Client: The target is a ROK family protein from an unclassified Caloramator, possibly just one domain: MTIHELSLMGDERAICAINRAAEYLGLAVANLINTFNPQLIVLGGDLIDVNDYYLNGTIENAKKYALPDLYESCTIKRADTKGDAIIKGATVLVLDNLFDNI

The starting nanobody, numbered sequentially along its chain, is: QVQLVESGGGSVQAGGSLRLSCAASGVTFSNYNTGWFRQAPGKQREFVAAIMWKDGTTYYADSVKGRFTITRDNAKNTMYLQMDSLKPEDTAVYYCNAVVLTPGGYIYVYWGQGTQVTVSS

A model of the two together, with the target as the first chain:
């Protein structure tokens, strides 16, 4: 059973792992926002692509640590599945492999 | 504040049925994934069933598949576990839960106080 599936079922160890990972990834995203003032951050990775707790947890943590004006001018989203993930302007791509082989 | 309250537990003979309820306040069940766990004496708490907020997809532990049915009544903010063909090994305290993403990005699991189910042979 994957960490994704376990988290949907309320497994506390899976939820704990996701909470910790979302804090770290969110802090990293906030650092990128504060450093580069991007218009767009695109997140990718095995778990971030499918798990809304991880995605939304990451975004909320980025909001907590980013400078408010820079956060509000930046869109954070997961990669588009239609293959139109065209990177424009000041865009940052983040690939998360923390949950390899889940 | 978030409060989950289980009811409907009791004693029943093997082969019997029970229906558990979990009433929620301070949280809207239809916005979150919710489910049931159980803990027998001297054992770890184990997963029983869950229902997803997005599409209502249900998941069951292998030990209860085909015997237990999880449902949700959004109007009453209440979740149910219909337990049929009960076995002595189903004897446990049953807990409901809700998995909630809180402001600031922390995912919190809320638990009820539990309801005792006893199945005698």
């Amino acid at each position: 059973m994957t960490i994704h599936e376990l988290s949907l079922m309320g497994d506390e160890r899976a939820i704990c792992a996701i909470n910790r990972a979302a804090e770290y990834l969110g802090l990293a995203v906030a650092n990128l926002i504060n450093t580069f003032n991007p218009q767009l951050i695109v997140l990718g990775g095995d778990l971030i692509d499918v798990n809304d707790y991880y995605l939304n947890g990451t975004i909320e943590n980025a909001k907590k640590y980013a400078l408010p004006d820079l956060y509000e001018s930046c869109t954070i989203k997961r990669a588009d599945t239609k293959g139109d993930a065209i990177i424009k302007g000041a865009t940052v791509l983040v690939l998360d492999n923390l949950f390899d082989n889940i | 504040q978030v409060q989950l309250v289980e009811s409907g537990g009791g004693s029943v003979q093997a082969g019997g049925s029970l229906r558990l309820s979990c009433a929620a306040s301070g949280v809207t069940f239809s916005n979150y994934n919710t489910g049931w766990f159980r803990q027998a004496p001297g054992k770890q708490r184990e997963f029983v069933a869950a229902i997803m907020w997005k599409d209502g997809t249900t998941y069951y532990a292998d030990s209860v598949k085909g015997r237990f049915t999880i449902t949700r009544d959004n109007a009453k903010n209440t979740m149910y576990l219909q337990m049929d063909s009960l076995k002595p090994e189903d004897t446990a305290v049953y807990y409901c839960n809700a998995v909630v993403l809180t402001p600031g990005g922390y995912i919190y699991v809320y638990w009820g106080q539990g309801t005792q189910v006893t199945v005698s042979s």

Consultant: Everything I say about structures and binding comes from computed predictions, not measurements.

Client: The first trial changes the binder's isoleucine 107 to glutamate, in CDR3. What happens?

Consultant: Ile107 lies against the target's Ile15, Ile18, Asn19 and Tyr53, with a backbone hydrogen bond to Asn19. With glutamate, computed binding goes down sharply, and no reliable pose emerges. Burying a charge in this largely nonpolar patch is probably costly. The starting design remains the template, the best so far, on which each trial builds.

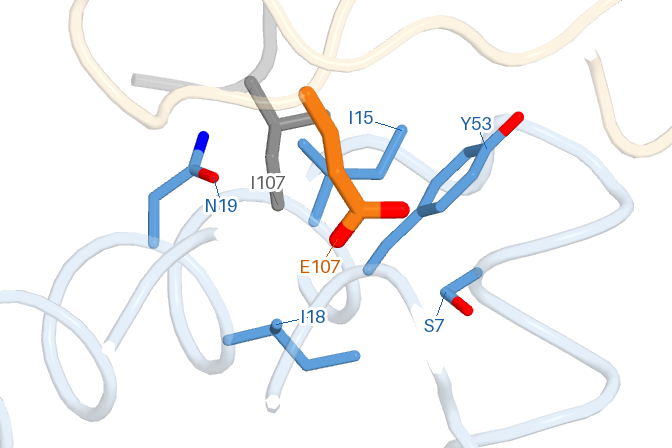
Isoleucine 107 to glutamate near target Ile15, Ile18, Asn19 and Tyr53, with the old side chain gray, the new one orange and target residues blue. In every panel, a dashed line is a polar contact in that particular model; the text goes by what most predictions agree on, which may be fewer bonds.

Client: What about glycine 104 to asparagine, in the same loop?

Consultant: Gly104 only grazes the target's Glu60, Asn61 and Lys64. The mutation is predicted to be very harmful, leaving the binder's placement uncertain. Such faint contacts don't explain that; perhaps the loop needs a bend that glycine makes easily.

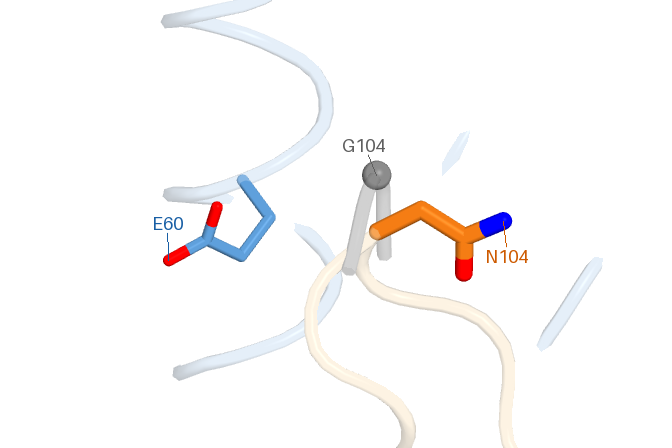
Glycine 104 to asparagine, beside target Glu60.

Client: And asparagine 33 to glycine, together with glycine 105 to asparagine?

Consultant: Asn33, in CDR1, brushes the target's Leu8 and Tyr53, while Gly105, in CDR3, skims its Asn19, Gly57, Glu60 and Asn61. The pair scores far below the template, with no dependable pose. Either mutation could alter a loop's shape, and this trial cannot separate them.

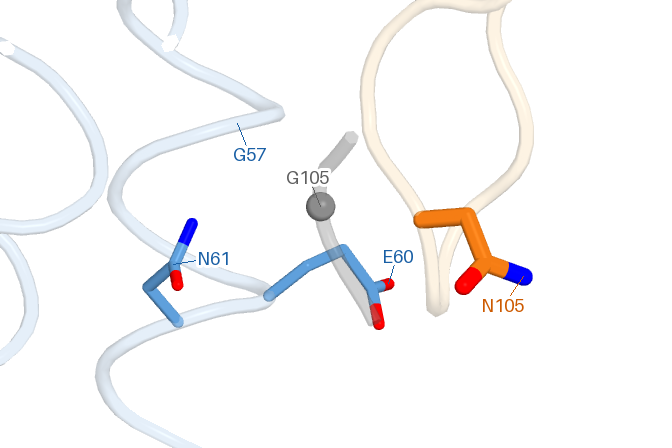
Glycine 105 to asparagine, overlaid on the template's pose near target Gly57, Glu60 and Asn61.

Client: Suppose the only mutation is glycine 105 to tyrosine.

Consultant: That puts a large ring where glycine lightly touches those same four target residues. The modelled interaction gets much weaker, and the complex cannot be placed with confidence. There may be too little room, or the loop may depend on glycine's backbone freedom.

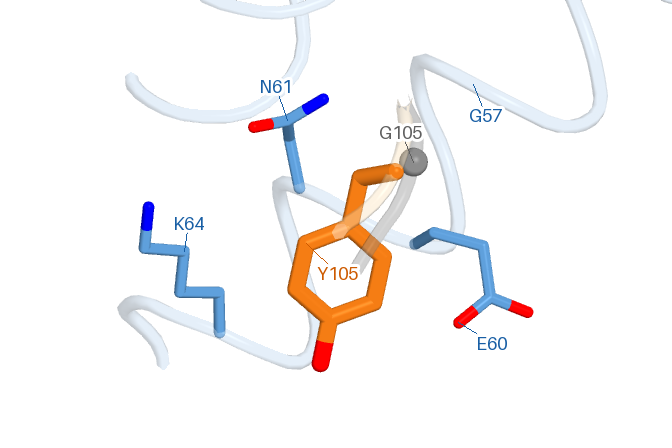
Glycine 105 to tyrosine, near target Gly57, Glu60, Asn61 and Lys64.

Client: How does isoleucine 107 to phenylalanine fare?

Consultant: It swaps the branched chain resting on the target's Ile15, Ile18, Asn19 and Tyr53 for a flat ring. Computed binding goes down. Phe107 keeps the backbone hydrogen bond to Asn19 but packs only against Tyr53. Elsewhere, the binder's Val109 gains contact with target Glu12, while its Leu101 loses target Asn56. Shape seems to matter here as well as hydrophobicity.

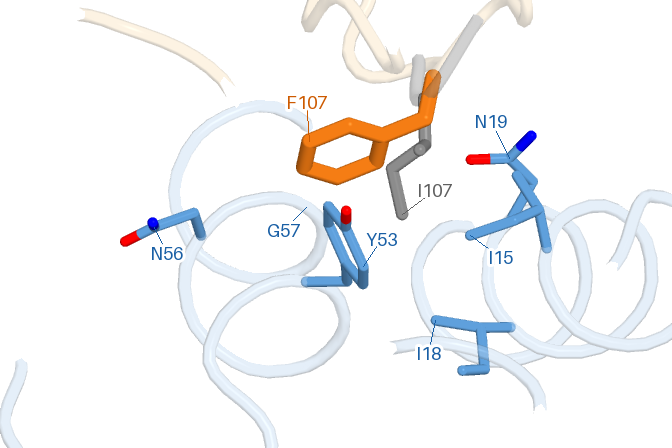
Isoleucine 107 to phenylalanine, among target Ile15, Ile18, Asn19 and Tyr53.

Client: What does methionine 52 to phenylalanine do, in CDR2?

Consultant: Met52 rests against the target's Leu8. This mutation is predicted to be helpful, and the variant becomes the template. Phe52 still meets Leu8, while the binder's Asn33 now packs against target Tyr53 and its framework Phe37 against target Met9. A rigid ring may cover the leucine better than flexible methionine and help neighboring residues settle.

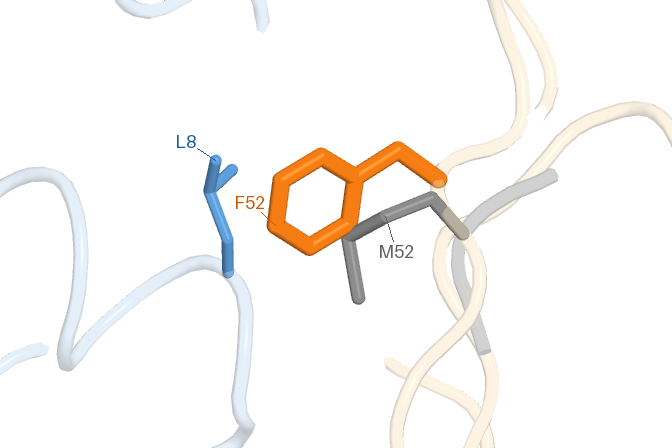
Methionine 52 to phenylalanine, beside target Leu8.

Client: With Phe52 in place, what about isoleucine 107 to valine?

Consultant: Here Ile107 contacts the target's Ile15, Asn19 and Tyr53. The valine variant scores below the template. It retains Ile15, Tyr53 and the backbone hydrogen bond but no longer packs against Asn19. Being one carbon shorter probably costs it some reach in this setting.

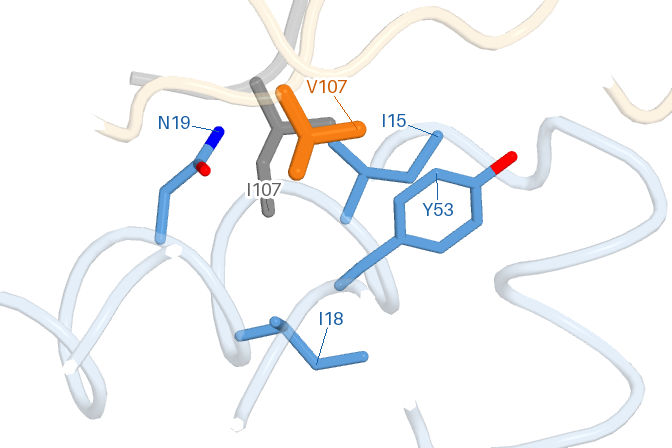
Isoleucine 107 to valine, among target Ile15, Ile18, Asn19 and Tyr53.

Client: Take asparagine 33 to leucine with isoleucine 107 to threonine.

Consultant: Asn33 packs against the target's Tyr53 and has a backbone hydrogen bond with it; Ile107 lies on that same tyrosine, plus Ile15 and Asn19. The modelled interaction gets far weaker, and no trustworthy pose results. Both mutations change the polarity around Tyr53, so either or both could be responsible.

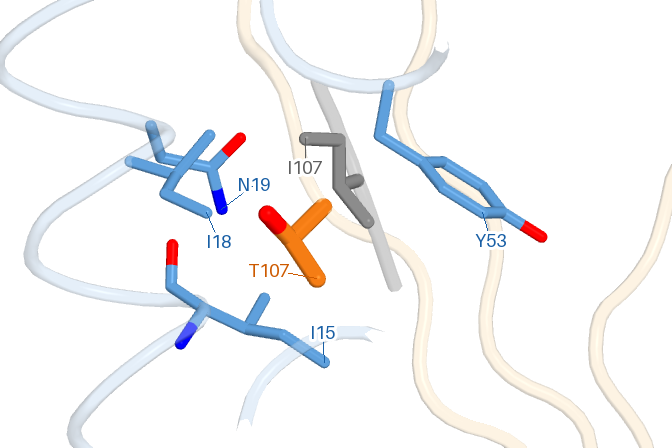
Isoleucine 107 to threonine, overlaid on the template's pose near target Ile15, Ile18, Asn19 and Tyr53.

Client: What does glycine 105 to asparagine do by itself?

Consultant: Gly105 still just skims the target's Asn19, Gly57, Glu60 and Asn61. Computed binding drops steeply, with no clear placement for the binder. Since asparagine fares like tyrosine, the likely difficulty goes beyond fitting a large ring.

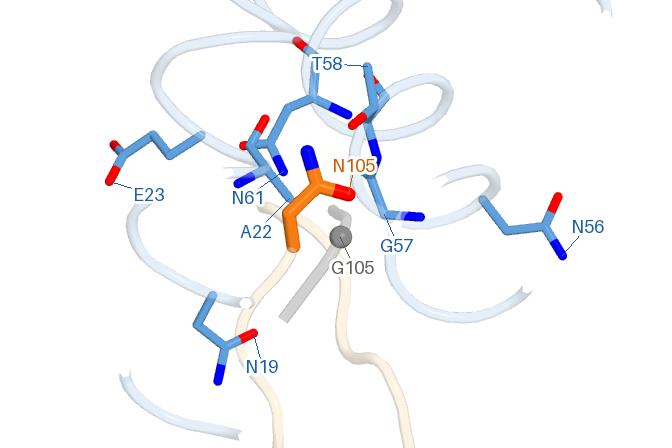
Glycine 105 to asparagine, overlaid on the template's pose near target Asn19, Gly57 and Asn61.

Client: And leucine 101 to proline, in CDR3?

Consultant: Leu101 sits against the target's Tyr53, Asn56 and Gly57. Computed binding goes up, so Pro101 joins Phe52 in the template. Of those three residues, proline packs only against Tyr53. The binder's Asn33 trades its packing and backbone hydrogen bond with Tyr53 for a side-chain hydrogen bond. Its Phe37 shifts from target Met9 to Gly10, and its Asn97 hydrogen-bonds to Gly10's backbone. Proline's own contacts don't explain the gain, but it may stiffen the loop in a suitable shape.

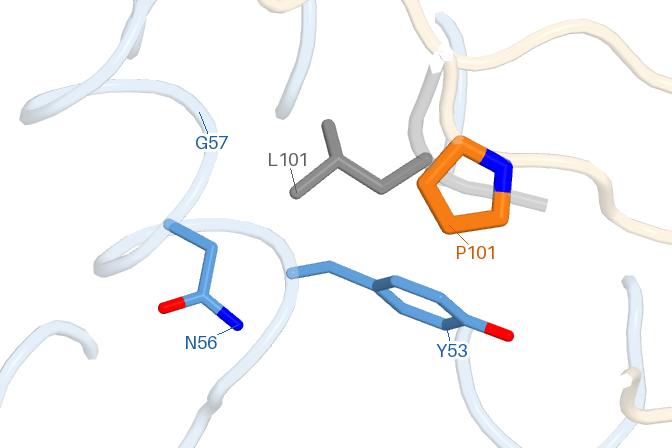
Leucine 101 to proline, near target Tyr53, Asn56 and Gly57.

Client: How about tyrosine 59 to asparagine with isoleucine 107 to serine?

Consultant: Tyr59, in CDR2, lies on the target's Met9. Ile107 now packs against Ile15 and Tyr53, keeping its backbone hydrogen bond to Asn19. Together the mutations are predicted to be harmful. Asn59 hardly reaches Met9, and Ser107 holds only the hydrogen bond. Small polar side chains give up nonpolar packing at both sites, which probably explains the decline, though their shares are unknown.

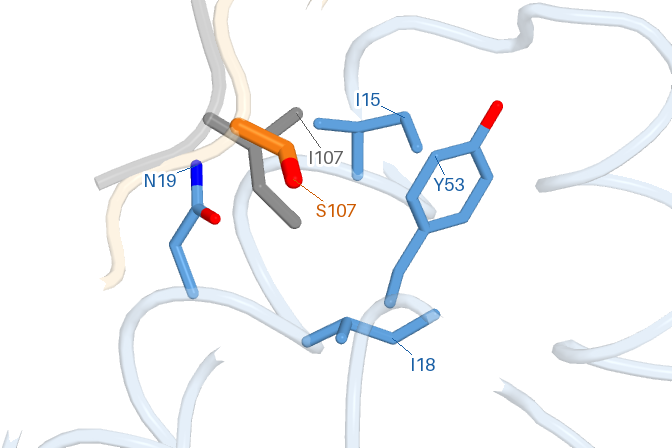
Isoleucine 107 to serine, among target Ile15, Ile18, Asn19 and Tyr53.

Client: What if glycine 105 to phenylalanine accompanies isoleucine 107 to phenylalanine?

Consultant: Gly105 has its faint contacts around the target's Gly57, and Ile107 covers Ile15 and Tyr53. This variant scores well below the template and lacks a credible pose. Two rings may crowd the loop. An aromatic residue at either position alone already lowers computed binding in the starting design, so both are suspects.

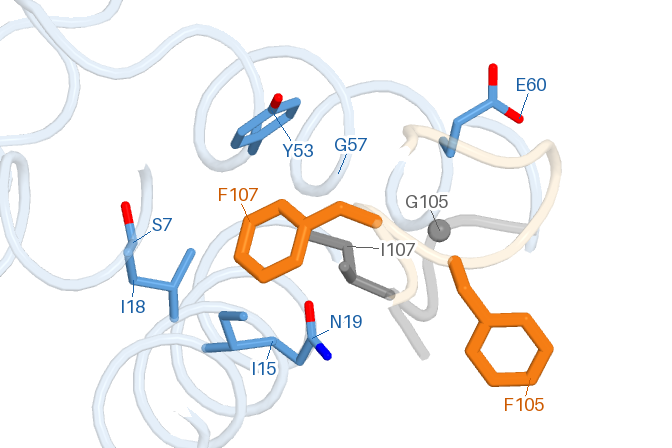
Glycine 105 to phenylalanine and isoleucine 107 to phenylalanine, near target Ile15, Asn19, Tyr53 and Gly57.

Client: And glycine 105 to serine with tyrosine 106 to phenylalanine?

Consultant: Both sit by the target's Asn19, which Gly105 brushes and Tyr106 packs against. The modelled interaction weakens greatly, leaving the arrangement unresolved. Losing the glycine would fit the earlier trials, but I cannot exclude a role for tyrosine's hydroxyl.

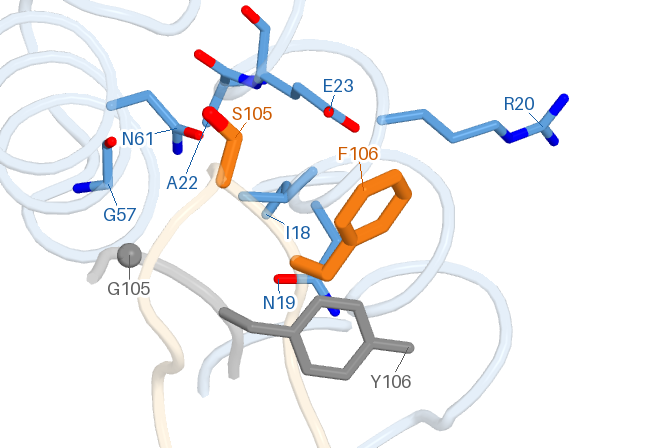
Glycine 105 to serine and tyrosine 106 to phenylalanine, overlaid on the template's pose near target Asn19, Ala22 and Gly57.

Client: What comes of tyrosine 59 to arginine with isoleucine 107 to valine?

Consultant: Tyr59 rests on the target's Met9, and Ile107 on its Ile15 and Tyr53. The pair scores above the template, and both mutations carry forward. Arg59 keeps the Met9 contact and adds a salt bridge to target Glu5. Val107 preserves isoleucine's packing and the backbone hydrogen bond to Asn19, while the binder's Asn97 and Val99 lose their contacts with target Gly10.

The salt bridge is a plausible source of the gain, since valine alone lowers computed binding in an earlier template. However, the isoleucine replaced here has no Asn19 packing to lose, and arginine is never tried alone, so the credit stays with the pair.

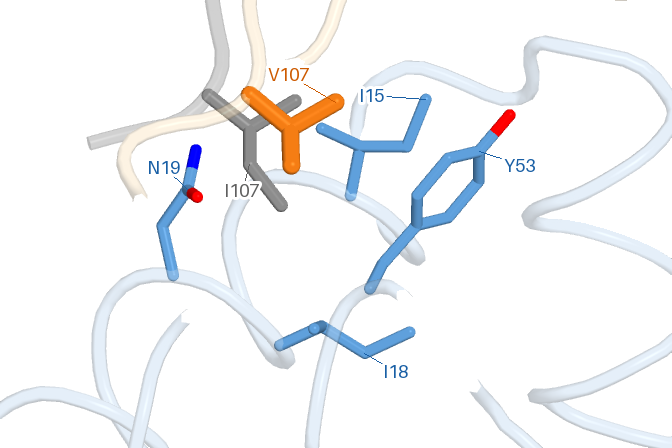
Isoleucine 107 to valine, among target Ile15, Ile18, Asn19 and Tyr53.

Client: On this template, how does glycine 105 to asparagine fare?

Consultant: Gly105 now grazes the target's Asn19, Asn56, Gly57 and Glu60. The mutation is again predicted to be strongly harmful, with no convincing pose. The apparent need for glycine persists despite the changes elsewhere.

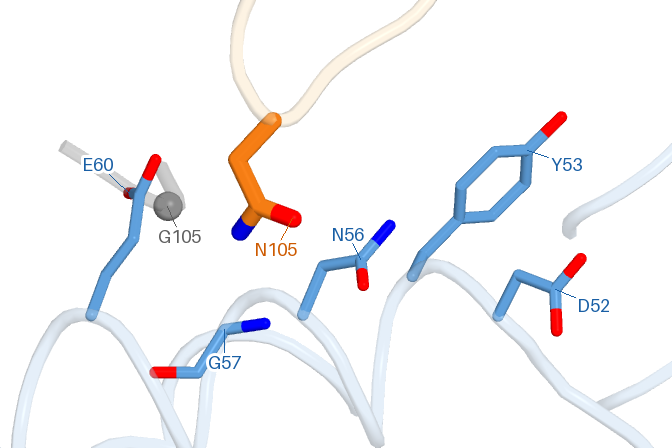
Glycine 105 to asparagine, near target Asn56, Gly57 and Glu60.

Client: What about proline 103 to asparagine with glycine 105 to serine?

Consultant: Pro103, also in CDR3, just reaches the target's Glu60, and Gly105 has the same light contacts. Computed binding goes down a long way, and the pose is uncertain. Replacing both proline and glycine could reshape the turn, though neither mutation is isolated.

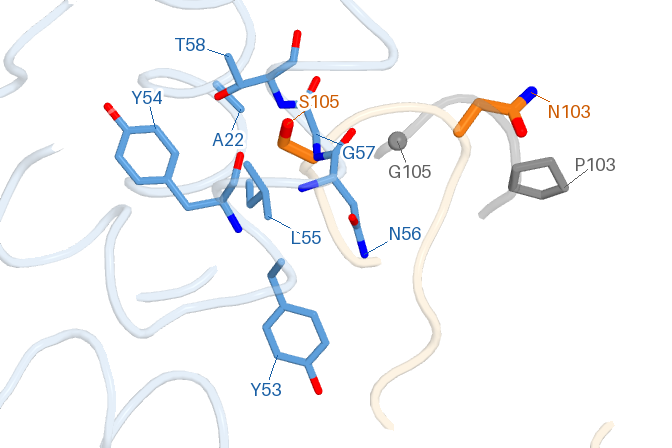
Proline 103 to asparagine and glycine 105 to serine, overlaid on the template's pose near target Tyr53, Asn56 and Gly57.

Client: Which design comes out best overall?

Consultant: The one carrying Phe52, Arg59, Pro101 and Val107. It scores far above the starting design, and its interface is predicted with confidence: QVQLVESGGGSVQAGGSLRLSCAASGVTFSNYNTGWFRQAPGKQREFVAAIFWKDGTTRYADSVKGRFTITRDNAKNTMYLQMDSLKPEDTAVYYCNAVVPTPGGYVYVYWGQGTQVTVSS

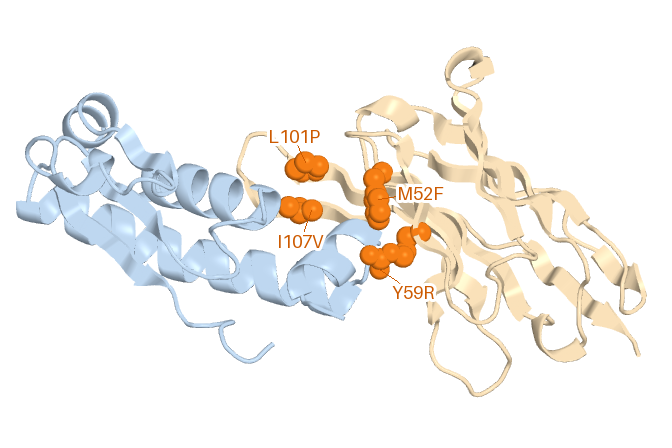
The final complex, with the target pale blue, the binder pale orange and side chains that differ from the start as orange spheres.

Client: So what does this target want from a binder?

Consultant: The predictions favor nonpolar cover over two mostly helical patches. The target's Leu8 and Met9 take aromatic rings: the binder's Phe52 meets both, and framework Phe37 and Phe47 join it on Met9. The target's Ile15 and Tyr53 take compact nonpolar side chains, with binder Val99 and Val107 on both, Pro101 on Tyr53 and Val109 on Ile15.

Polar partners complete the modelled interface. The binder's Arg59 pairs with target Glu5 and its Lys54 with Asp52, while its Asn33 hydrogen-bonds to Tyr53 and its Trp111 to Glu12. Target Asn19 receives packing from Tyr106 and a backbone hydrogen bond from Val107. Several of these binder positions are never varied, so their importance is inferred from contacts alone.

At binder position 107, the predictions favor isoleucine, or valine alongside Arg59, and argue against glutamate or phenylalanine; small polar residues also fare poorly there, though only tried in pairs. They also favor keeping Gly104 and especially Gly105. These glycines hardly touch the target, yet every variant replacing either shows a large fall in computed binding.